# A nanobody against a Parabasalia SAD domain protein

## The starting design and how it sat

The starting design was a 126-residue nanobody (VHH) against a threonyl/alanyl tRNA synthetase SAD domain-containing protein from Parabasalia. Every structure and binding effect described here was computed, not measured.

Target sequence: MSHKNYDPPMHTTEHILNRTMDNIFKCGRSIGTHLEKKKSKCDYPLNRDLTPEEKKLIENTVNGVLAKNLEVKAIFLPPAEAAKLVDISKLPEGATDADIRIIQIGDYDNCACIGPHVAKTGDIKGRFKITSTSLEQNGICRIRWTCK

Starting nanobody: QVQLVESGGGLVQAGDSLRLSCAASGRTDNTGAMAWFRQAPGKEREFVAAIILIEEYTYYADSVRGRFTISKDNAKNTVNLRMNSLKSEDTAIYYCAAMEYGYRVSLKVEEEYDYWGQGTQVTVSS

Folding the sequences together gives this model.
């Protein structure tokens, strides 16, 4: 079992990357995330690798969102209200009345999440940078990245 | 890497109160939520109560709401379940569970919990 390092700046940046990837490619959020203080990876079912132009677009978009100094907050909503903001299709039958913790990053992202985040995206001092990408087995595009 | 140890179970009479404790040890710095589940003889394990440690947000099964209180002890990664107005229907093995940080949709779903204790027996006689 890998030990995840949930550094708040890296965790918040990962959410922004996920929304950015879904906006550009309609691929959903990462299906395999590993966060470390110095480097991280996210996996997306793109069935191809990224072009240099796409990598630059992603970097510029993520860094642009970070620079907006967006408020990051946790809210708790019942599933019917949460469904308007996040995908709850994975919610099993019988879990219908428990509130869902949602991390909102300004008006840019909503994610069901348990974990720590920064208070504002401007609190993240590094710049997001893609260090490499690769096409893995089963059509998974792996993005390795830093935020230093 | 997280070890959970429940304590405080026993035999009590209907109407009594009992306090369960769950002590967490090991690599607990990524623990996001803790919960109690219970399993009565011949039944499936069911959700009782949960707490999100950062916000101390609590959630309860309908069958125990108003009677049970989940709380954390700020001095330790210890979570308590105070059970008041106990009924014979509360007889079960009570399990402590812990959930790491991550994408999580529900506090009630046992499959979202990564670590489990071995349980403590609570028996409520009428």
């Amino acid at each position: 079992m890998s030990h995840k390092n949930y550094d708040p700046p890296m965790h918040t940046t990962e959410h922004i990357l996920n929304r950015t990837m879904d906006n550009i490619f309609k691929c959903g959020r990462s299906i395999g995330t590993h966060l470390e203080k110095k480097k991280s990876k996210c996996d997306y079912p793109l069935n191809r690798d990224l072009t240099p132009e796409e990598k630059k677009l992603i970097e510029n978009t993520v860094n642009g969102v970070l620079a907006k100094n967006l408020e990051v907050k946790a809210i708790f909503l019942p599933p019917a209200e949460a469904a308007k903001l996040v995908d709850i299709s994975k919610l099993p039958e019988g879990a219908t009345d428990a509130d869902i913790r949602i991390i909102q990053i300004g008006d840019y992202d909503n994610c069901a999440c348990i974990g720590p985040h920064v208070a504002k995206t401007g609190d993240i001092k590094g710049r997001f940078k893609i260090t490499s990408t690769s096409l893995e087995q089963n059509g998974i595009c792996r993005i390795r990245w830093t935020c230093k | 890497q997280v070890q959970l140890v429940e304590s405080g179970g026993g035999l009590v009479q209907a109407g009594d109160s009992l306090r369960l404790s769950c002590a967490a040890s090991g690599r607990t710095d990524n623990t996001g939520a803790m919960a109690w589940f219970r399993q009565a003889p011949g039944k499936e394990r069911e959700f009782v109560a949960a707490i999100i440690l950062i916000e101390e947000y609590t959630y309860y099964a309908d069958s125990v709401r108003g009677r049970f209180t989940i709380s954390k002890d700020n001095a330790k990664n210890t979570v308590n379940l105070r059970m008041n107005s106990l009924k014979s229907e509360d007889t079960a093995i009570y399990y402590c569970a812990a959930m790491e940080y991550g994408y999580r949709v529900s506090l009630k779903v046992e499959e979202e919990y990564d670590y489990w204790g071995q349980g403590t027996q609570v028996t409520v006689s009428s």

Residues are numbered sequentially along each chain, not by an antibody scheme.

All three binding loops touched the target. CDR1 lay against its N-terminal residues His3 and Lys4. CDR2 covered target Phe76 and Arg101, extending to the loops at Asp97 to Asp99 and Ile114 to Pro116. CDR3 also lay along Ile114 to Pro116 and reached the target loop containing Asp87, Leu91 and Pro92.

Each trial changed the best design so far, called the baseline, and was compared with it.

## CDR1 and the CDR2 face

Trial 1 put methionine in place of Gly32 in CDR1, and predicted affinity decreased sharply. The glycine had only grazed target Ile114, and with methionine the complex could not be modelled reliably. There may have been no room for a large side chain, or the loop may have needed glycine's backbone flexibility.

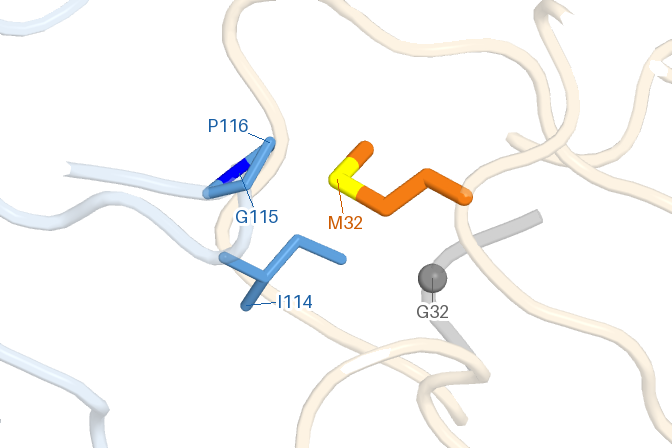
Methionine in place of binder Gly32 near target Ile114, Gly115 and Pro116, with the old side chain gray, the new one orange and target residues blue. Dashes in these pictures mark polar contacts in a single prediction; the discussion ignores those that don't recur across predictions.

Trial 2, with isoleucine in place of Glu55 in CDR2, was far inferior by the score. The glutamate had rested against target Phe76 and Arg101 and formed a salt bridge with the arginine. No dependable binding arrangement emerged for the variant. Isoleucine offers hydrophobic surface but cannot pair with a positive charge, so the missing salt bridge was a plausible cause.

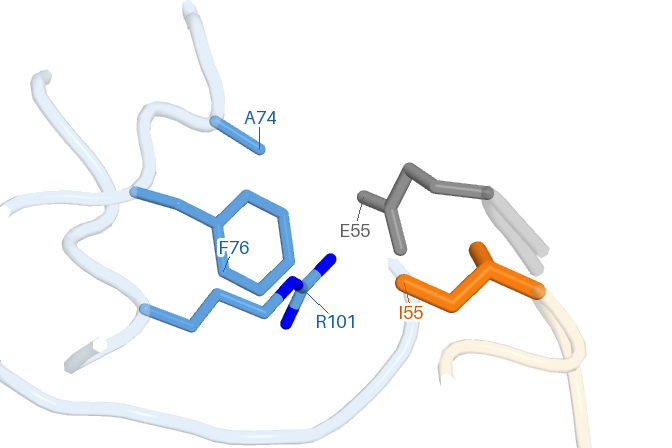
Isoleucine in place of binder Glu55, with target Ala74, Phe76 and Arg101.

In trial 3, threonine in place of Asp29 in CDR1 left predicted affinity about the same. Neither residue kept up a contact with the target, which fitted the outcome. Elsewhere, binder Lys108 lost its hydrogen bond to the backbone of target Gly94 at no evident cost.

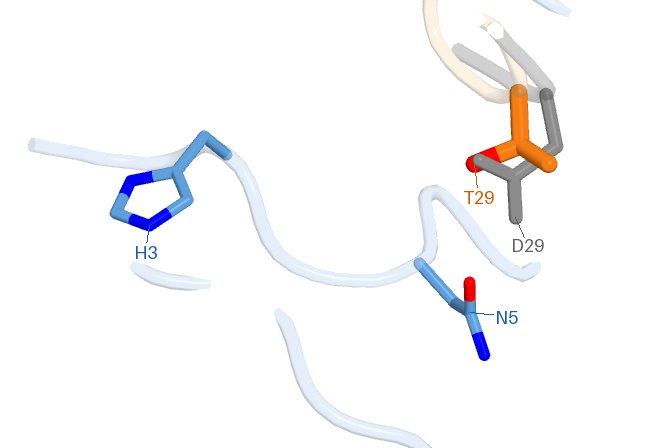
Threonine in place of binder Asp29, with target His3 and Asn5.

Trial 4 put arginine in place of Tyr59 in CDR2 and was level with the baseline by the score. The tyrosine had touched target Ala98 and hydrogen-bonded to the backbone of Asp97 and Ala98, whereas arginine lay against Asp99 and formed a salt bridge with it. Binder Val105 and Glu112 gained contacts with target Lys90, while binder Ile52, Ile54 and Glu55 each lost some packing. These gains and losses may have cancelled out.

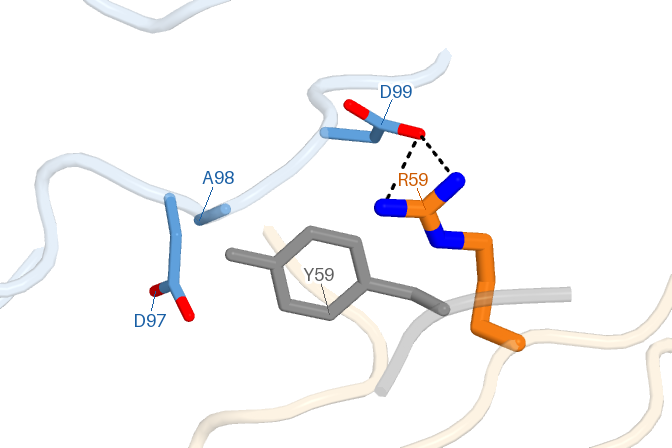
Arginine in place of binder Tyr59, with target Asp97, Ala98 and Asp99.

Trial 5 combined tryptophan in place of Gly32 in CDR1 with leucine in place of Tyr115 in CDR3, and predicted affinity decreased greatly. The glycine had sat just within reach of target Ile114, and the tyrosine against target Met1. The variant could not be placed on the target with confidence. Trial 1 made bulk at position 32 the likelier cause, but neither change was tested alone. The starting design remained the baseline.

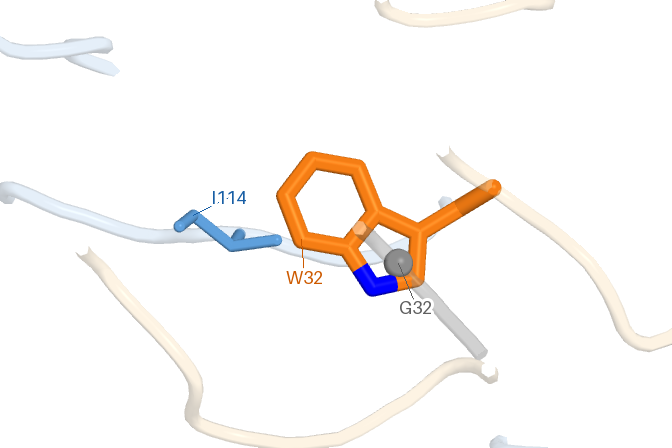
Tryptophan in place of binder Gly32, with target Ile114.

With phenylalanine in place of Tyr59 in CDR2, trial 6 was superior by the score and became the baseline. Removing the hydroxyl ended the hydrogen bonds to the target backbone, and the ring now lay against Asp99 as well as Ala98. Binder Lys108 again lost its bond to target Gly94. Closer seating of the ring on this loop may have outweighed the lost bonds, which often add little where water competes for them.

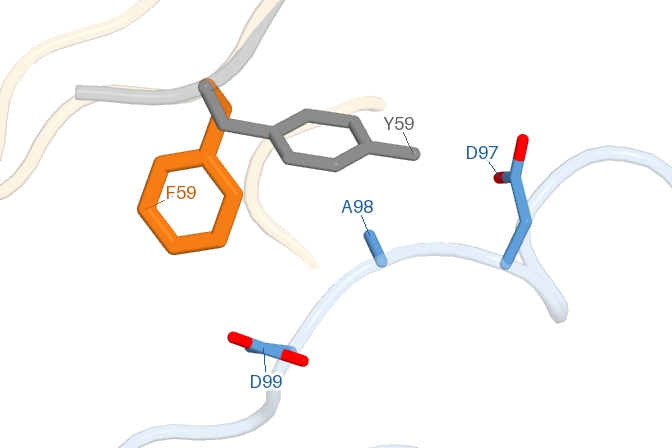
Phenylalanine in place of binder Tyr59, with target Asp97, Ala98 and Asp99.

Trial 7 put aspartate in place of Glu55 in CDR2, and predicted affinity was essentially unchanged. The shorter acid kept the salt bridge to target Arg101 and the contact with Phe76, though it no longer packed against the arginine. Binder Phe59 lost contact with target Ala98, and binder Val105 exchanged target Ile88 and Ile100 for Lys90. Together with trial 2, this suggested that charge mattered more than length at position 55. Glutamate was retained.

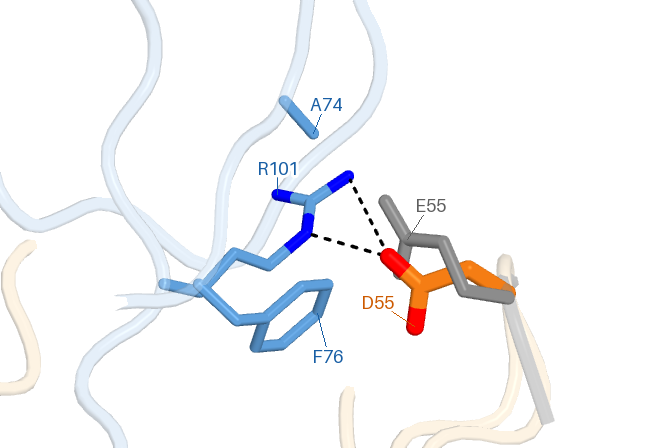
Aspartate in place of binder Glu55, with target Ala74, Phe76 and Arg101.

Methionine in place of Ile52 in CDR2 made trial 8 far inferior by the score. The isoleucine had fitted among target Phe76, Arg101 and Ile114, and methionine kept only the latter two. Its neighbours suffered too: binder Ile54 came away from target Gly115 and Pro116, and binder Glu55 from Phe76. New CDR3 contacts with target Lys90 did not compensate. The compact, branched isoleucine probably seated CDR2 in a way that a flexible chain could not.

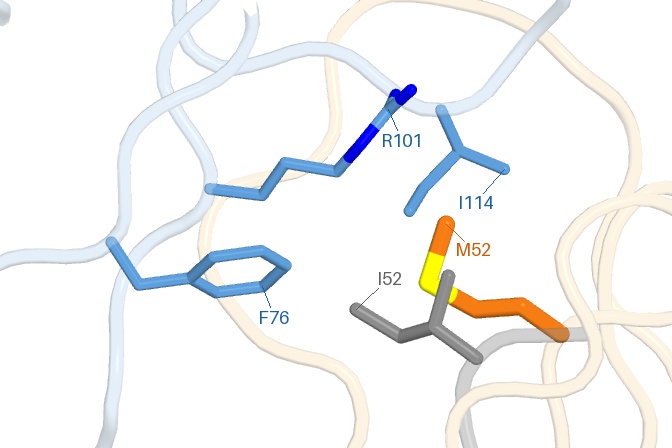
Methionine in place of binder Ile52, with target Phe76, Arg101 and Ile114.

## CDR3 and the target's N-terminal edge

Trial 9 put alanine in place of Val105 in CDR3, and predicted affinity decreased. Valine had reached a hydrophobic cluster of target Ile88, Leu91 and Ile100, whereas alanine reached only Ile100. The backbone hydrogen bond between binder Arg104 and target Ala112 also disappeared. Binder Tyr103 and Ser106 picked up contacts with target Cys113 and Pro92, respectively, but these apparently did not make up for leaving the cluster underfilled.

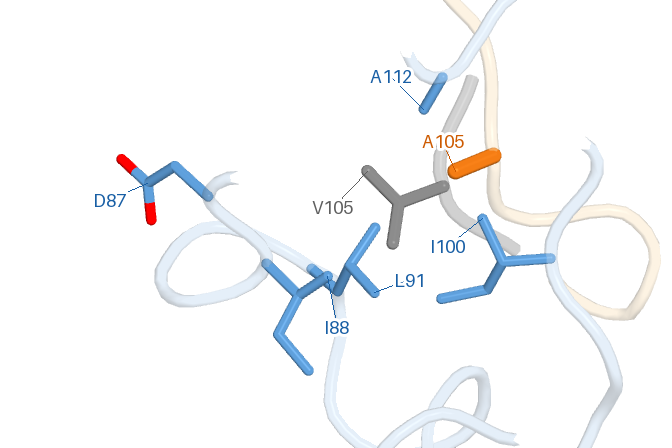
Alanine in place of binder Val105, with target Ile88, Leu91, Ile100 and Ala112.

In trial 10, serine in place of Arg27 in CDR1 was comparable to the baseline by the score and was not kept. The arginine had hydrogen-bonded to target His3, while serine made no lasting contact. That bond near the end of the target chain therefore seemed to contribute little.

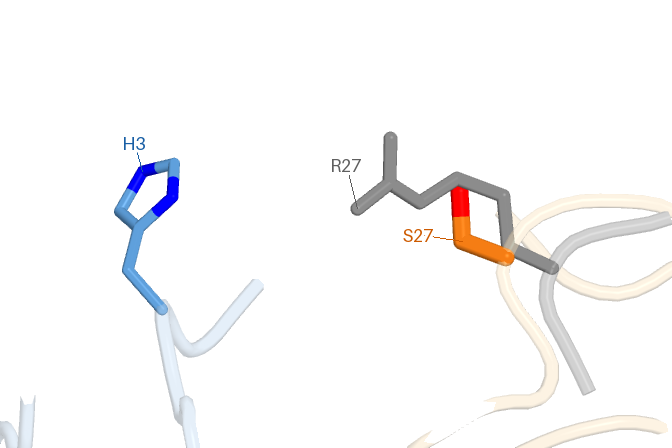
Serine in place of binder Arg27, with target His3.

Trial 11 introduced valine in place of Gly102 in CDR3, and predicted affinity decreased steeply. The glycine's backbone had hydrogen-bonded to that of target Ile114, and the valine variant gave no trustworthy model of the complex. Such a bond brings the two main chains close together, so a branched side chain may have blocked the approach or distorted the loop.

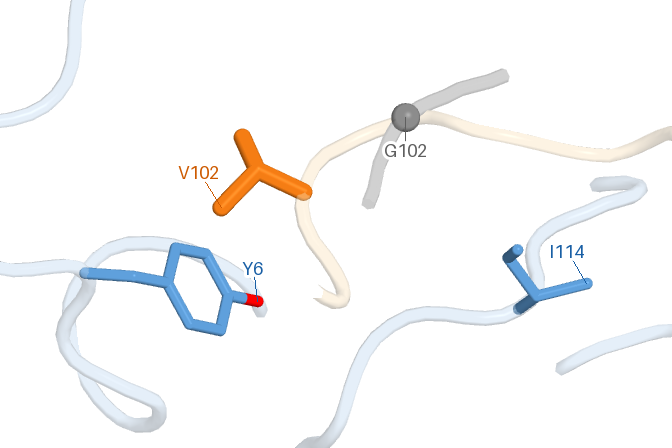
Valine in place of binder Gly102, with target Tyr6 and Ile114.

## Across the CDR2 and CDR3 surfaces

Trial 12 paired tyrosine in place of Phe59 in CDR2 with methionine in place of Leu107 in CDR3. Predicted affinity increased, and both changes entered the baseline. The restored tyrosine kept the ring contacts with target Ala98 and Asp99 and added a hydrogen bond to the Asp99 backbone. Methionine settled against target Ile114, which leucine had only brushed.

This design differed from the start only at position 107, yet it surpassed a baseline that had already surpassed the start. That pointed to a benefit from methionine, perhaps through its longer reach. It did not show which ring at position 59 went better with methionine.

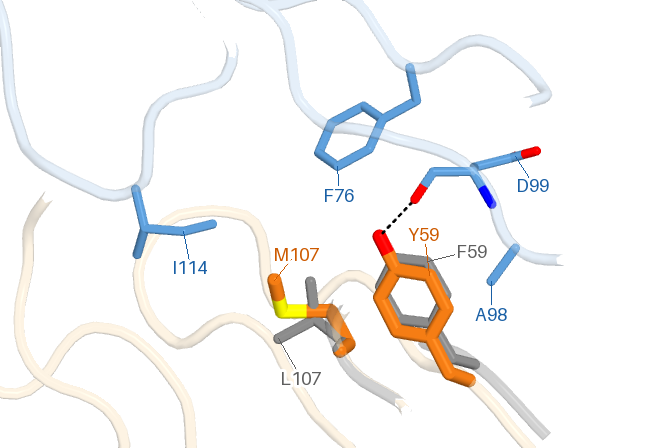
Tyrosine in place of binder Phe59 and methionine in place of binder Leu107, with target Phe76, Ala98, Asp99 and Ile114.

Trial 13 put aspartate in place of Glu55 in CDR2 of this baseline, and predicted affinity held steady. Aspartate preserved the salt bridge to target Arg101 and this time packed against both Phe76 and Arg101. Binder Val105 again shifted from target Ile88 and Ile100 towards Lys90. Either acid appeared to serve, and glutamate stayed.

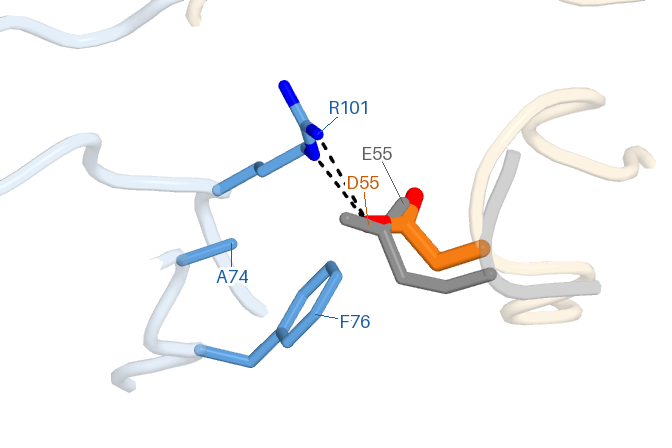
Aspartate in place of binder Glu55, with target Ala74, Phe76 and Arg101.

Trial 14, with glutamate in place of Tyr103 in CDR3, was superior by the score and was carried forward. The tyrosine had touched target Ala112 and hydrogen-bonded to the Asp87 backbone. Glutamate instead lay against target Arg29 and Cys111 and formed a salt bridge with Arg29. It also came close to the like charge of target Glu14, but the attraction to the arginine presumably outweighed that repulsion.

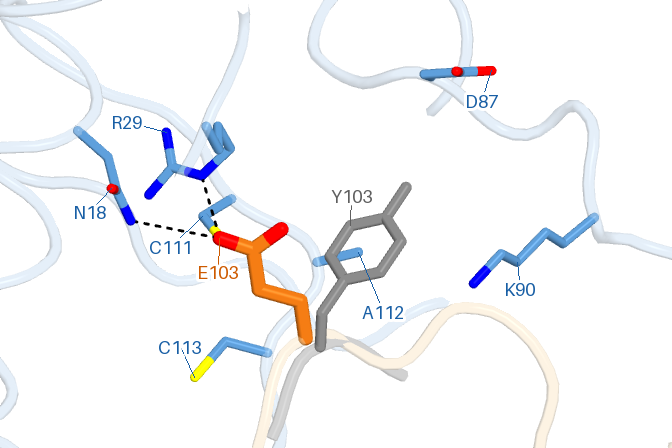
Glutamate in place of binder Tyr103, with target Arg29, Asp87, Cys111 and Ala112.

Trial 15 combined lysine in place of Tyr57 in CDR2 with aspartate in place of Val105 in CDR3, and predicted affinity decreased. Lysine kept the tyrosine's contact with target Phe76 and replaced its hydrogen bond to Asp99 with a salt bridge. Aspartate kept target Leu91 but lost Ile88 and Ile100. A charge in that hydrophobic cluster was a likely penalty, consistent with the lost packing in trial 9, although the two changes were not separated. Neither was kept.

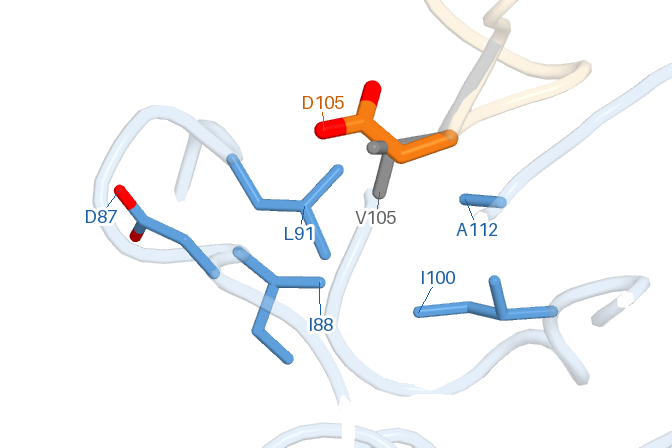
Aspartate in place of binder Val105, with target Asp87, Ile88, Leu91 and Ile100.

## The whole interface

The best design came from trial 14. It carried glutamate in place of Tyr103 and methionine in place of Leu107, with position 59 back at its original tyrosine. It was far superior to the start by the score, and its interface was predicted with confidence.

Final nanobody: QVQLVESGGGLVQAGDSLRLSCAASGRTDNTGAMAWFRQAPGKEREFVAAIILIEEYTYYADSVRGRFTISKDNAKNTVNLRMNSLKSEDTAIYYCAAMEYGERVSMKVEEEYDYWGQGTQVTVSS

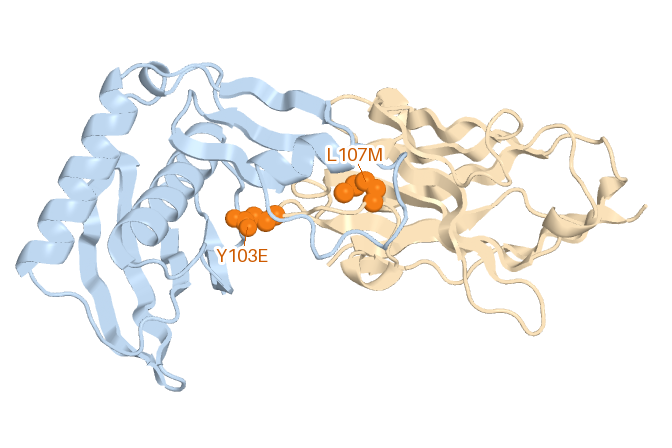
The final complex, with the target pale blue, the binder pale orange and the changed side chains, Glu103 and Met107, as orange spheres.

The predictions favored a binder built around target Phe76, Arg101 and Ile114. In CDR2, that meant isoleucine at position 52 and an acid of either length at 55, facing Arg101. An aromatic ring at 59 suited the target's Ala98 and Asp99, although arginine was tolerated. In CDR3, the predictions favored glutamate at 103 for target Arg29, valine at 105 for the cluster of Ile88, Leu91 and Ile100, and methionine at 107 to reach Ile114. Binder positions 27 and 29 were indifferent to the changes tried.

The changes to avoid, by these predictions, were bulky side chains at binder Gly32 or Gly102, methionine at 52, a hydrophobic replacement for the acid at 55, and a smaller or, less certainly, a charged residue at 105.